Designing a minibinder against ribosomal protein bS6

The surface this binder covered was the face of a beta sheet, with hydrophobic and aromatic side chains across its middle and arginines and lysines on the neighboring loops and helix. The target was small ribosomal subunit protein bS6 from an unclassified Candidatus Omnitrophota bacterium, possibly just one domain of it.

Target sequence: MERNYESMMIIRSDLGEDGLENVFNKISRKIEDLGGKVNNTNIWARERNFAYTLRSRGAEKKKFDKGCYWLINFTLDTKEIITLKEAIKLEENILRNIIINRSDK

Starting binder, 72 residues: SSKREVVLSIVKDLAKKKGKKARKLYRRAKKENLDEDELYDALDEAFDIAQEYADDQGIDEDDVLFDAYDDQ

Folding the sequences together gives this model.
């Protein structure tokens, strides 16, 4: 069943313009490869200091004081969302990710 | 969605599952007309609460708000 999602992502801001765009494109392409559709993207901030120091995911616990806030709105079959989540986990430049189910709105 | 709508949705979902810190954050965010900087701070606090919950439960922080099978 296809549903509407939004994902709020925190991405490293120290990648340069090309590096950051590469992260955006990887996620958008993955959604499309899974049969979804990217409806809209919005860069809330290319670089902003965090109110709380964020630690990298996993065992390293590298600390970050700032990052990019990126919102993506997309449709995807619910069966594919786990695959997308796993792809996001493999992208080390994404520090945090929350997927919001928008279909109930 | 607007920044306010996104932040409130995240904090609301967190509050349903993750206890008193999240409920306090949600009540404050819903009651007050937060400006943009305050919305970012609330979002950052939501991530911090999620990290604390994940540590306590022994799960991945990215999985705290994951709800892939909620079909309504």

Nothing here was measured: the structures and outcomes all came from computational prediction. The binder met the target mainly through helices 1, 3 and 4. Each round made one or more substitutions in the working design, meaning the best one so far, and was judged against it.

Round 1 tried I10E in binder helix 1, where the isoleucine rested against target M8, I98 and I100. The variant's predicted affinity probably sank below that of the working design. The glutamate still reached I98 and I100 but lost M8, and a charge likely paid a price for shedding water in such a greasy patch. The isoleucine stayed.

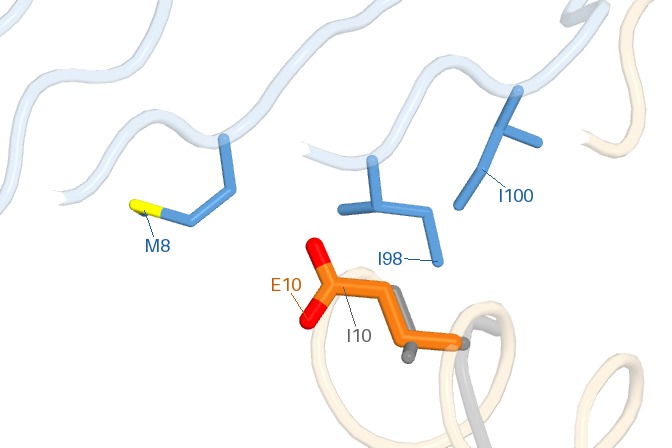
I10E beside target M8, I98 and I100, with the old side chain gray, the new one orange and target residues blue. Each close-up shows one of several predicted models, with close polar atoms joined by dashes; the text counts only contacts that most of the models share.

Round 2 combined L43Y and D48L in helix 3. Binder L43 had touched target M8 and Y69, while D48 lay against target Y52. In this model, the pair appeared to leave the binder worse at binding, and it was dropped. The tyrosine added target I10, I98 and a hydrogen bond to the M8 backbone, and the leucine kept Y52. However, binder V7 lost target W44, binder I10 lost M8, and binder Q51 lost its hydrogen bond to target R96. The larger ring may have disturbed its neighbors, though neither substitution was tested alone.

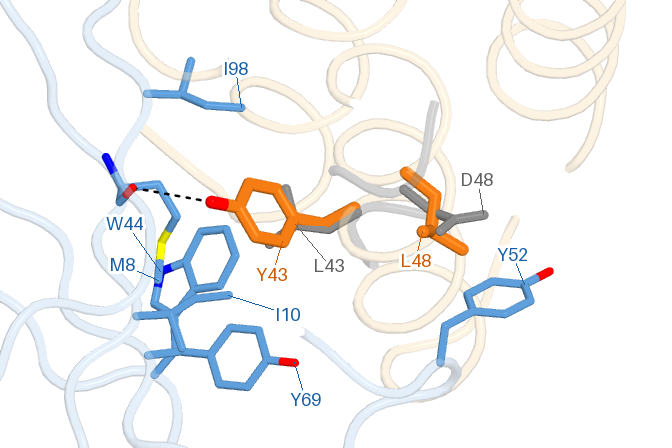
L43Y and D48L with target M8, I10, W44, Y52, Y69 and I98.

Round 3 paired D41S with D44L, also in helix 3. D41 had formed a salt bridge with target R48 and touched A51. D44 had contacted target F50 and A51, with hydrogen bonds to the A51 backbone and target Y69. Per the model, binding moved neither up nor down, so both aspartates stayed. The serine had no steady partner, while the leucine met target F50, Y52 and L54 and hydrogen bonded to Y52 through its backbone. New packing may have offset the lost polar contacts.

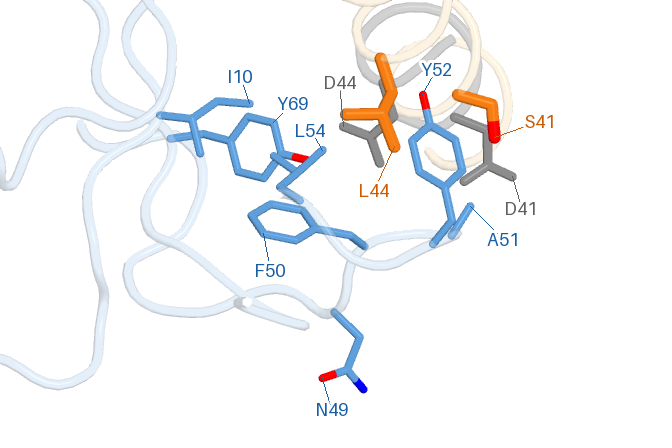
D41S and D44L near target F50, A51, Y52, L54 and Y69.

Round 4 made E61V in helix 4, where the glutamate lay along target R96 and formed a salt bridge with it. The variant's computed affinity probably rose above the working design's, and E61V was carried forward. Valine kept the contact with R96 without the charge pair. The contacts alone did not explain the gain, though a compact nonpolar group may have suited the arginine's hydrocarbon stem.

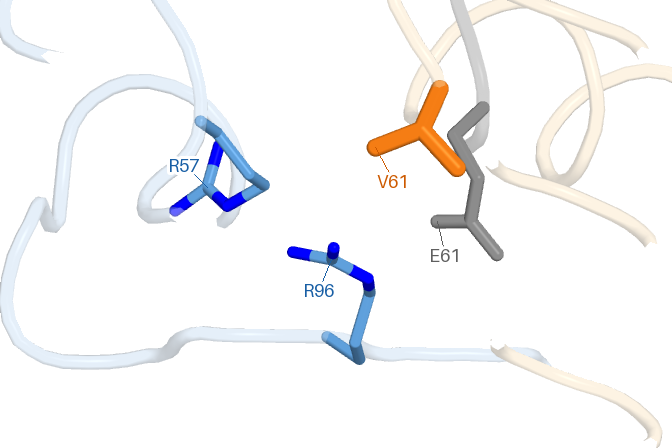
E61V with target R57 and R96.

Round 5 tested E5D at a helix 1 position with no steady target contact. The binder appeared no better or worse at binding in the model, and E5 was retained. The aspartate only grazed target R102, while binder S9 gained a hydrogen bond to that arginine. Shortening a peripheral side chain without altering its charge presumably mattered little.

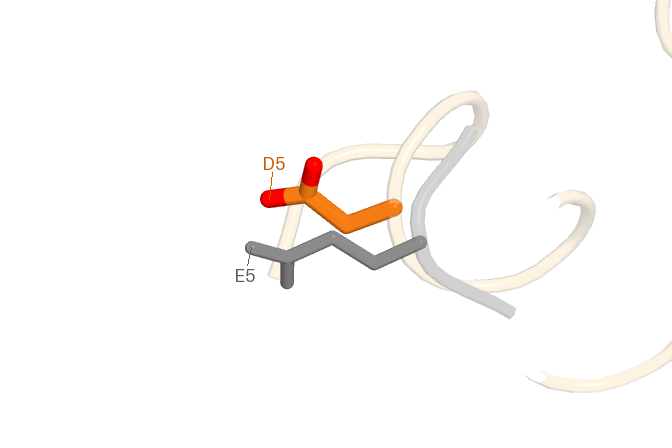
E5D, with no target residue close enough to be drawn.

Round 6 introduced E45M in helix 3, where the glutamate leaned on target Y52. Modelled binding moved in neither direction, so the working design stood. Methionine touched the same ring and nothing new, suggesting that this contact did not depend on charge.

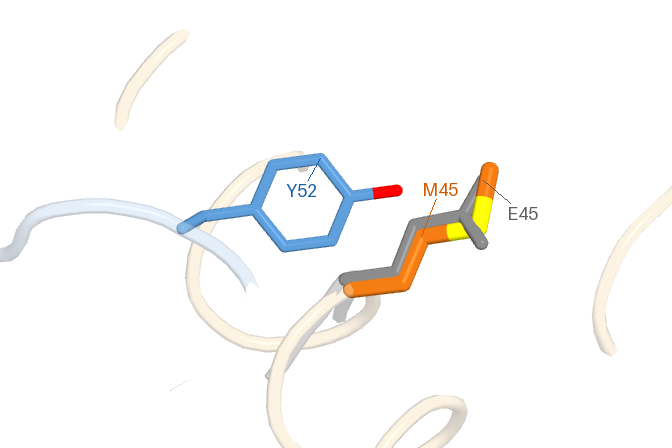
E45M beside target Y52.

Round 7 tried Y40W in helix 3. The tyrosine had nestled among target W44, A45, R48 and Y69 and hydrogen bonded to the W44 backbone. Predicted affinity probably fell below that of the working design, and Y40 stayed. Tryptophan kept those neighbors but lost the hydrogen bond. Some contacts formed elsewhere while others broke, including the salt bridge from binder D37 to R48. The site likely preferred tyrosine's smaller ring and well-placed hydroxyl.

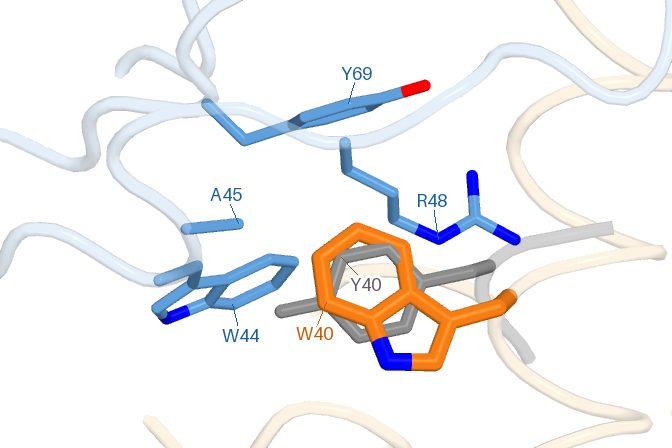
Y40W among target W44, A45, R48 and Y69.

Round 8 made D62E in helix 4, where the aspartate had a salt bridge with target R57. In this model, the substitution seemed to leave binding no better or worse, and it was not kept. Glutamate preserved the bridge and also reached target K89, but the extra reach apparently added little.

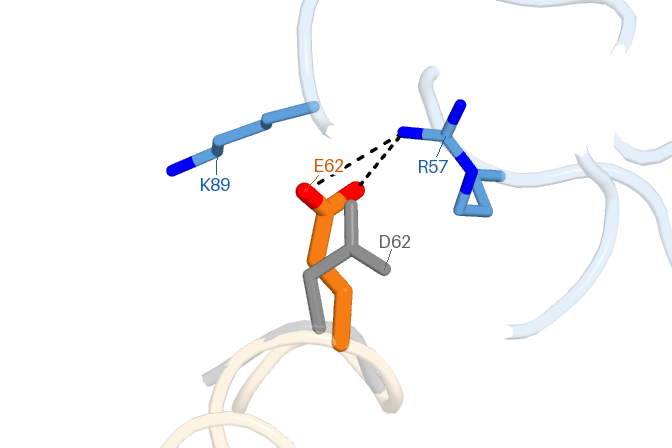
D62E with target R57 and K89.

Round 9 combined D13L in helix 1 with Y69M in helix 4. Binder D13 had only brushed target I98, and binder Y69 had rested on target I81. Per the model, binding moved upward, and both substitutions entered the working design. The leucine lightly contacted target I98, I99 and I100, while the methionine kept I81 and added I99. Removing a charge beside these isoleucines could have helped, as could a flexible side chain that fitted between them, but the effects were not separated.

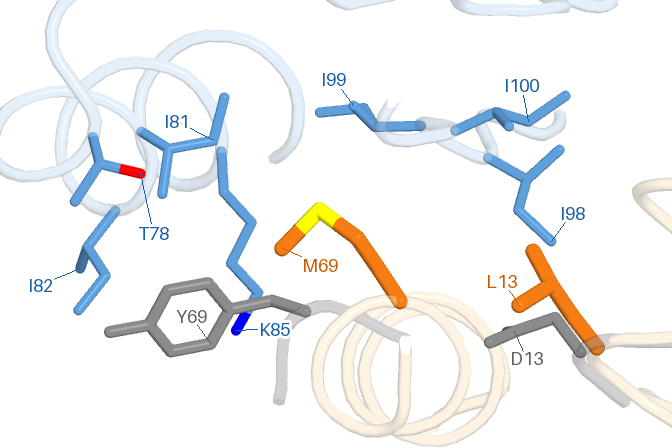
D13L and Y69M near target I81, I82, K85, I98, I99 and I100.

Round 10 paired K3L in helix 1 with D63Y in helix 4. K3 had lain against target W44, and D63 had formed a salt bridge with target K85. The variant's predicted affinity probably sank far below the working design's, and it was discarded. Leucine still met W44, but the tyrosine found no steady partner, and binder V6, V7 and I10 lost target L71, W44 and M8, respectively. The missing salt bridge, the loosened helix 1 packing or both could have been responsible.

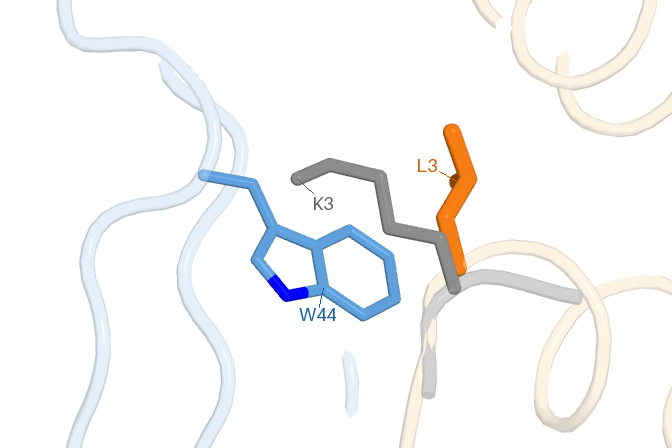
K3L beside target W44.

Round 11 tested D48Y, returning to the helix 3 aspartate that touched target Y52. The modelled binder appeared neither better nor worse at binding, so D48 remained. Tyrosine kept the same partner, and binder F47 picked up target M8. This tolerance hinted that L43Y had been the trouble in round 2, although position 48 had carried leucine then.

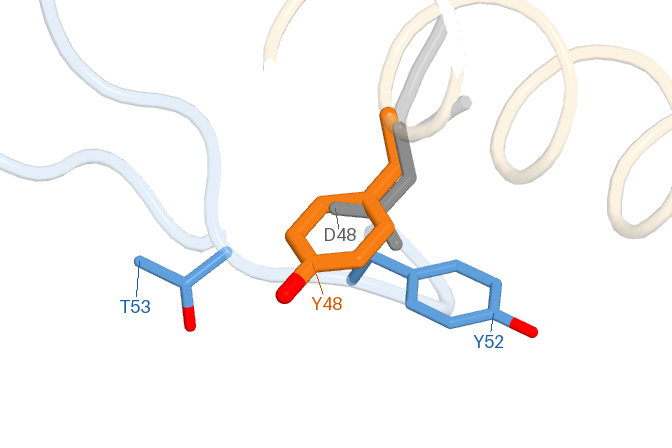
D48Y with target Y52 and T53.

Round 12 made F66D in helix 4, where the phenylalanine leaned against target K85. Computed binding moved upward, and F66D joined the working design. The aspartate formed a salt bridge with target K89. Binder L13 and M69 settled onto target I98, while binder F47 left it and M69 left target I81. An acid probably suited this lysine-bearing helix better than an aromatic ring, though the repacking may also have contributed.

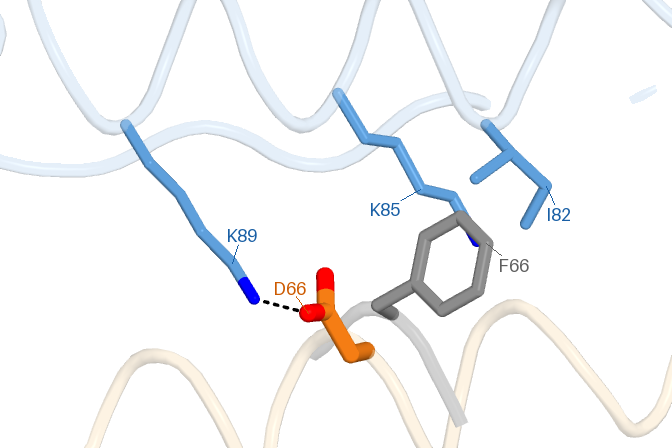
F66D near target I82, K85 and K89.

Round 13 tried D55F in helix 3, replacing an aspartate salt-bridged to target R55. Expected affinity probably stayed level with the working design, which was left unchanged. Phenylalanine made no lasting contact, but binder Q51 gained hydrogen bonds to the backbone of target T53 and R55. Either these compensated or the bridge had been worth little.

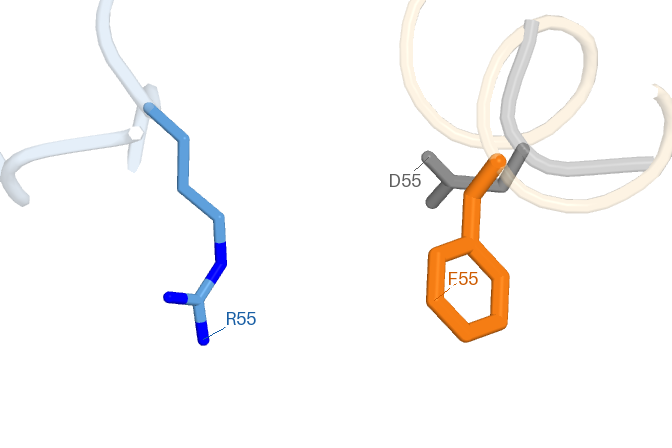
D55F with target R55.

Round 14 tested D55E at that same partner of target R55. In the model, this appeared to make binding no stronger or weaker, and D55 stayed. Glutamate maintained the salt bridge, and binder Q51 gained a hydrogen bond to the R55 backbone. With both acids and phenylalanine faring alike, the position looked permissive.

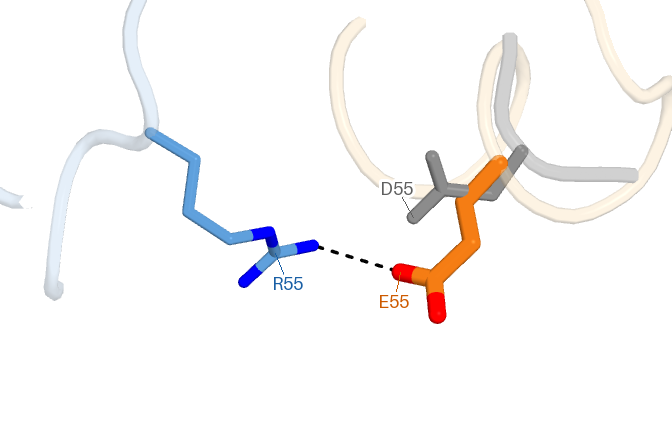
D55E with target R55.

Round 15 introduced D60Y in the loop before helix 4, where the aspartate hydrogen bonded to the backbone of target G58. Per the model, binding went neither up nor down, and the substitution was set aside. Tyrosine lay against target G58 and A59, and binder V61 gained contact with target R57, plausibly an even trade for the hydrogen bond.

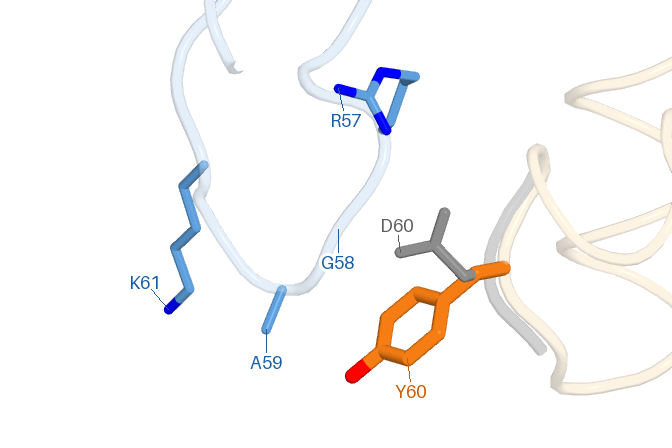
D60Y near target R57, G58, A59 and K61.

Round 16 made D62S in helix 4. By then the aspartate touched target K89 as well as bridging to target R57. Predicted affinity probably remained level with the working design, so D62 was kept. Serine only skimmed both residues. Together with D62E, this suggested that the bridge contributed little, as is common for charge pairs exposed to water.

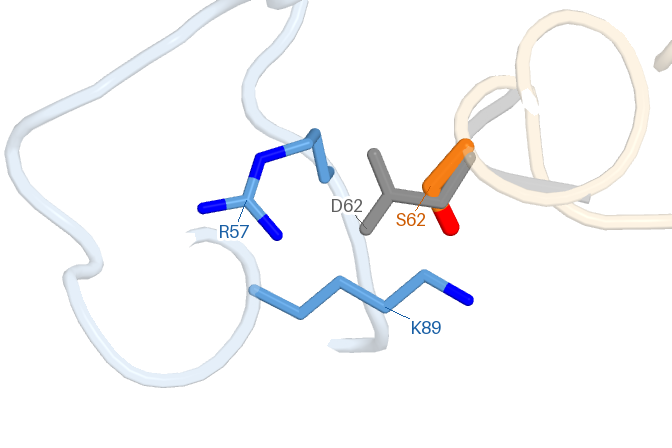
D62S with target R57 and K89.

Round 17 combined V61E and M69Y, restoring two starting residues in helix 4. V61 had contacted target R96, and M69 had sat against target K85, I98 and I99. In this model, the pair appeared to leave the binder far worse at binding, and it was rejected. The glutamate only grazed target R55, R57 and R96, and the tyrosine lay on target I82 instead. Binder D66 and D70 lost their salt bridges to target K89 and K85, although binder D60 gained one to K89. Helix 4 had probably been reseated less favorably, which supported V61 and M69 as a pair without showing which mattered more.

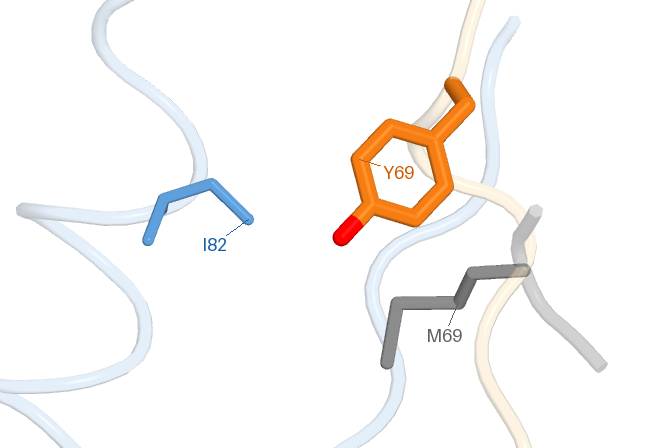
M69Y near target I82, with the old binder laid onto the new pose.

Round 18 tried D60H at the loop aspartate that hydrogen bonded to the target G58 backbone. Modelled binding moved neither upward nor downward, and D60 stayed. Histidine touched target R57 and hydrogen bonded to its backbone, apparently exchanging one loop contact for a comparable one.

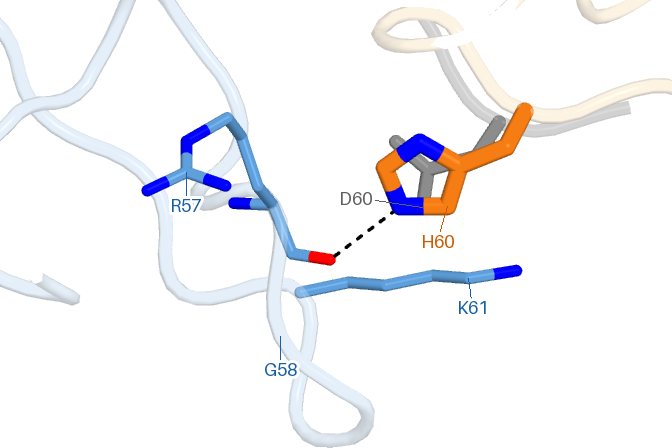
D60H near target R57, G58 and K61.

The best design overall came from round 12 and carried D13L, E61V, F66D and Y69M. It was predicted to bind far better than the starting binder, with a confidently modelled interface.

Final sequence: SSKREVVLSIVKLLAKKKGKKARKLYRRAKKENLDEDELYDALDEAFDIAQEYADDQGIDVDDVLDDAMDDQ

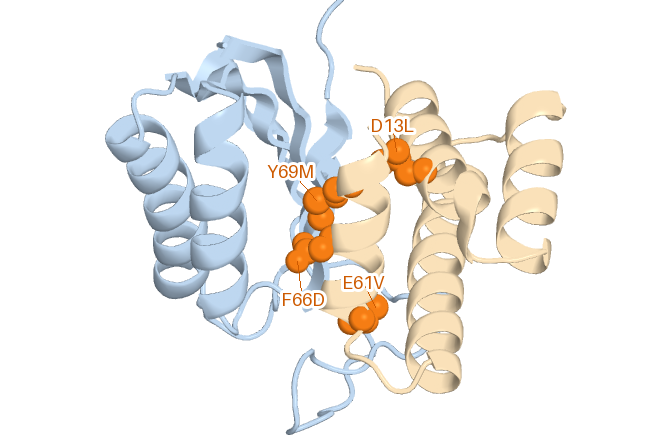
The final complex, with the target pale blue, the binder pale orange and side chains that differ from the start as orange spheres.

For this target, the predictions favored a nonpolar center over the sheet. Binder V6, V7, I10 and L43 covered the patch formed by target M8, W44, Y69, L71, I98 and I100, with binder L13 and F47 alongside. Position 40 did better with tyrosine, which combined packing with a hydrogen bond to the target backbone. In helix 4, the favored arrangement was a small hydrophobic V61 against target R96, an acidic D66 facing target K89, and a flexible M69 reaching target I98 and I99. Binder positions 5, 45, 48, 55, 60 and 62 tolerated the single substitutions tried without improving, so a salt bridge or an added contact was not in itself a sign of stronger predicted binding.

The predictions argued against an acid at binder position 10 and tryptophan at 40. They also disfavored L43Y with D48L and, much more strongly, K3L with D63Y and the joint return to E61 and Y69.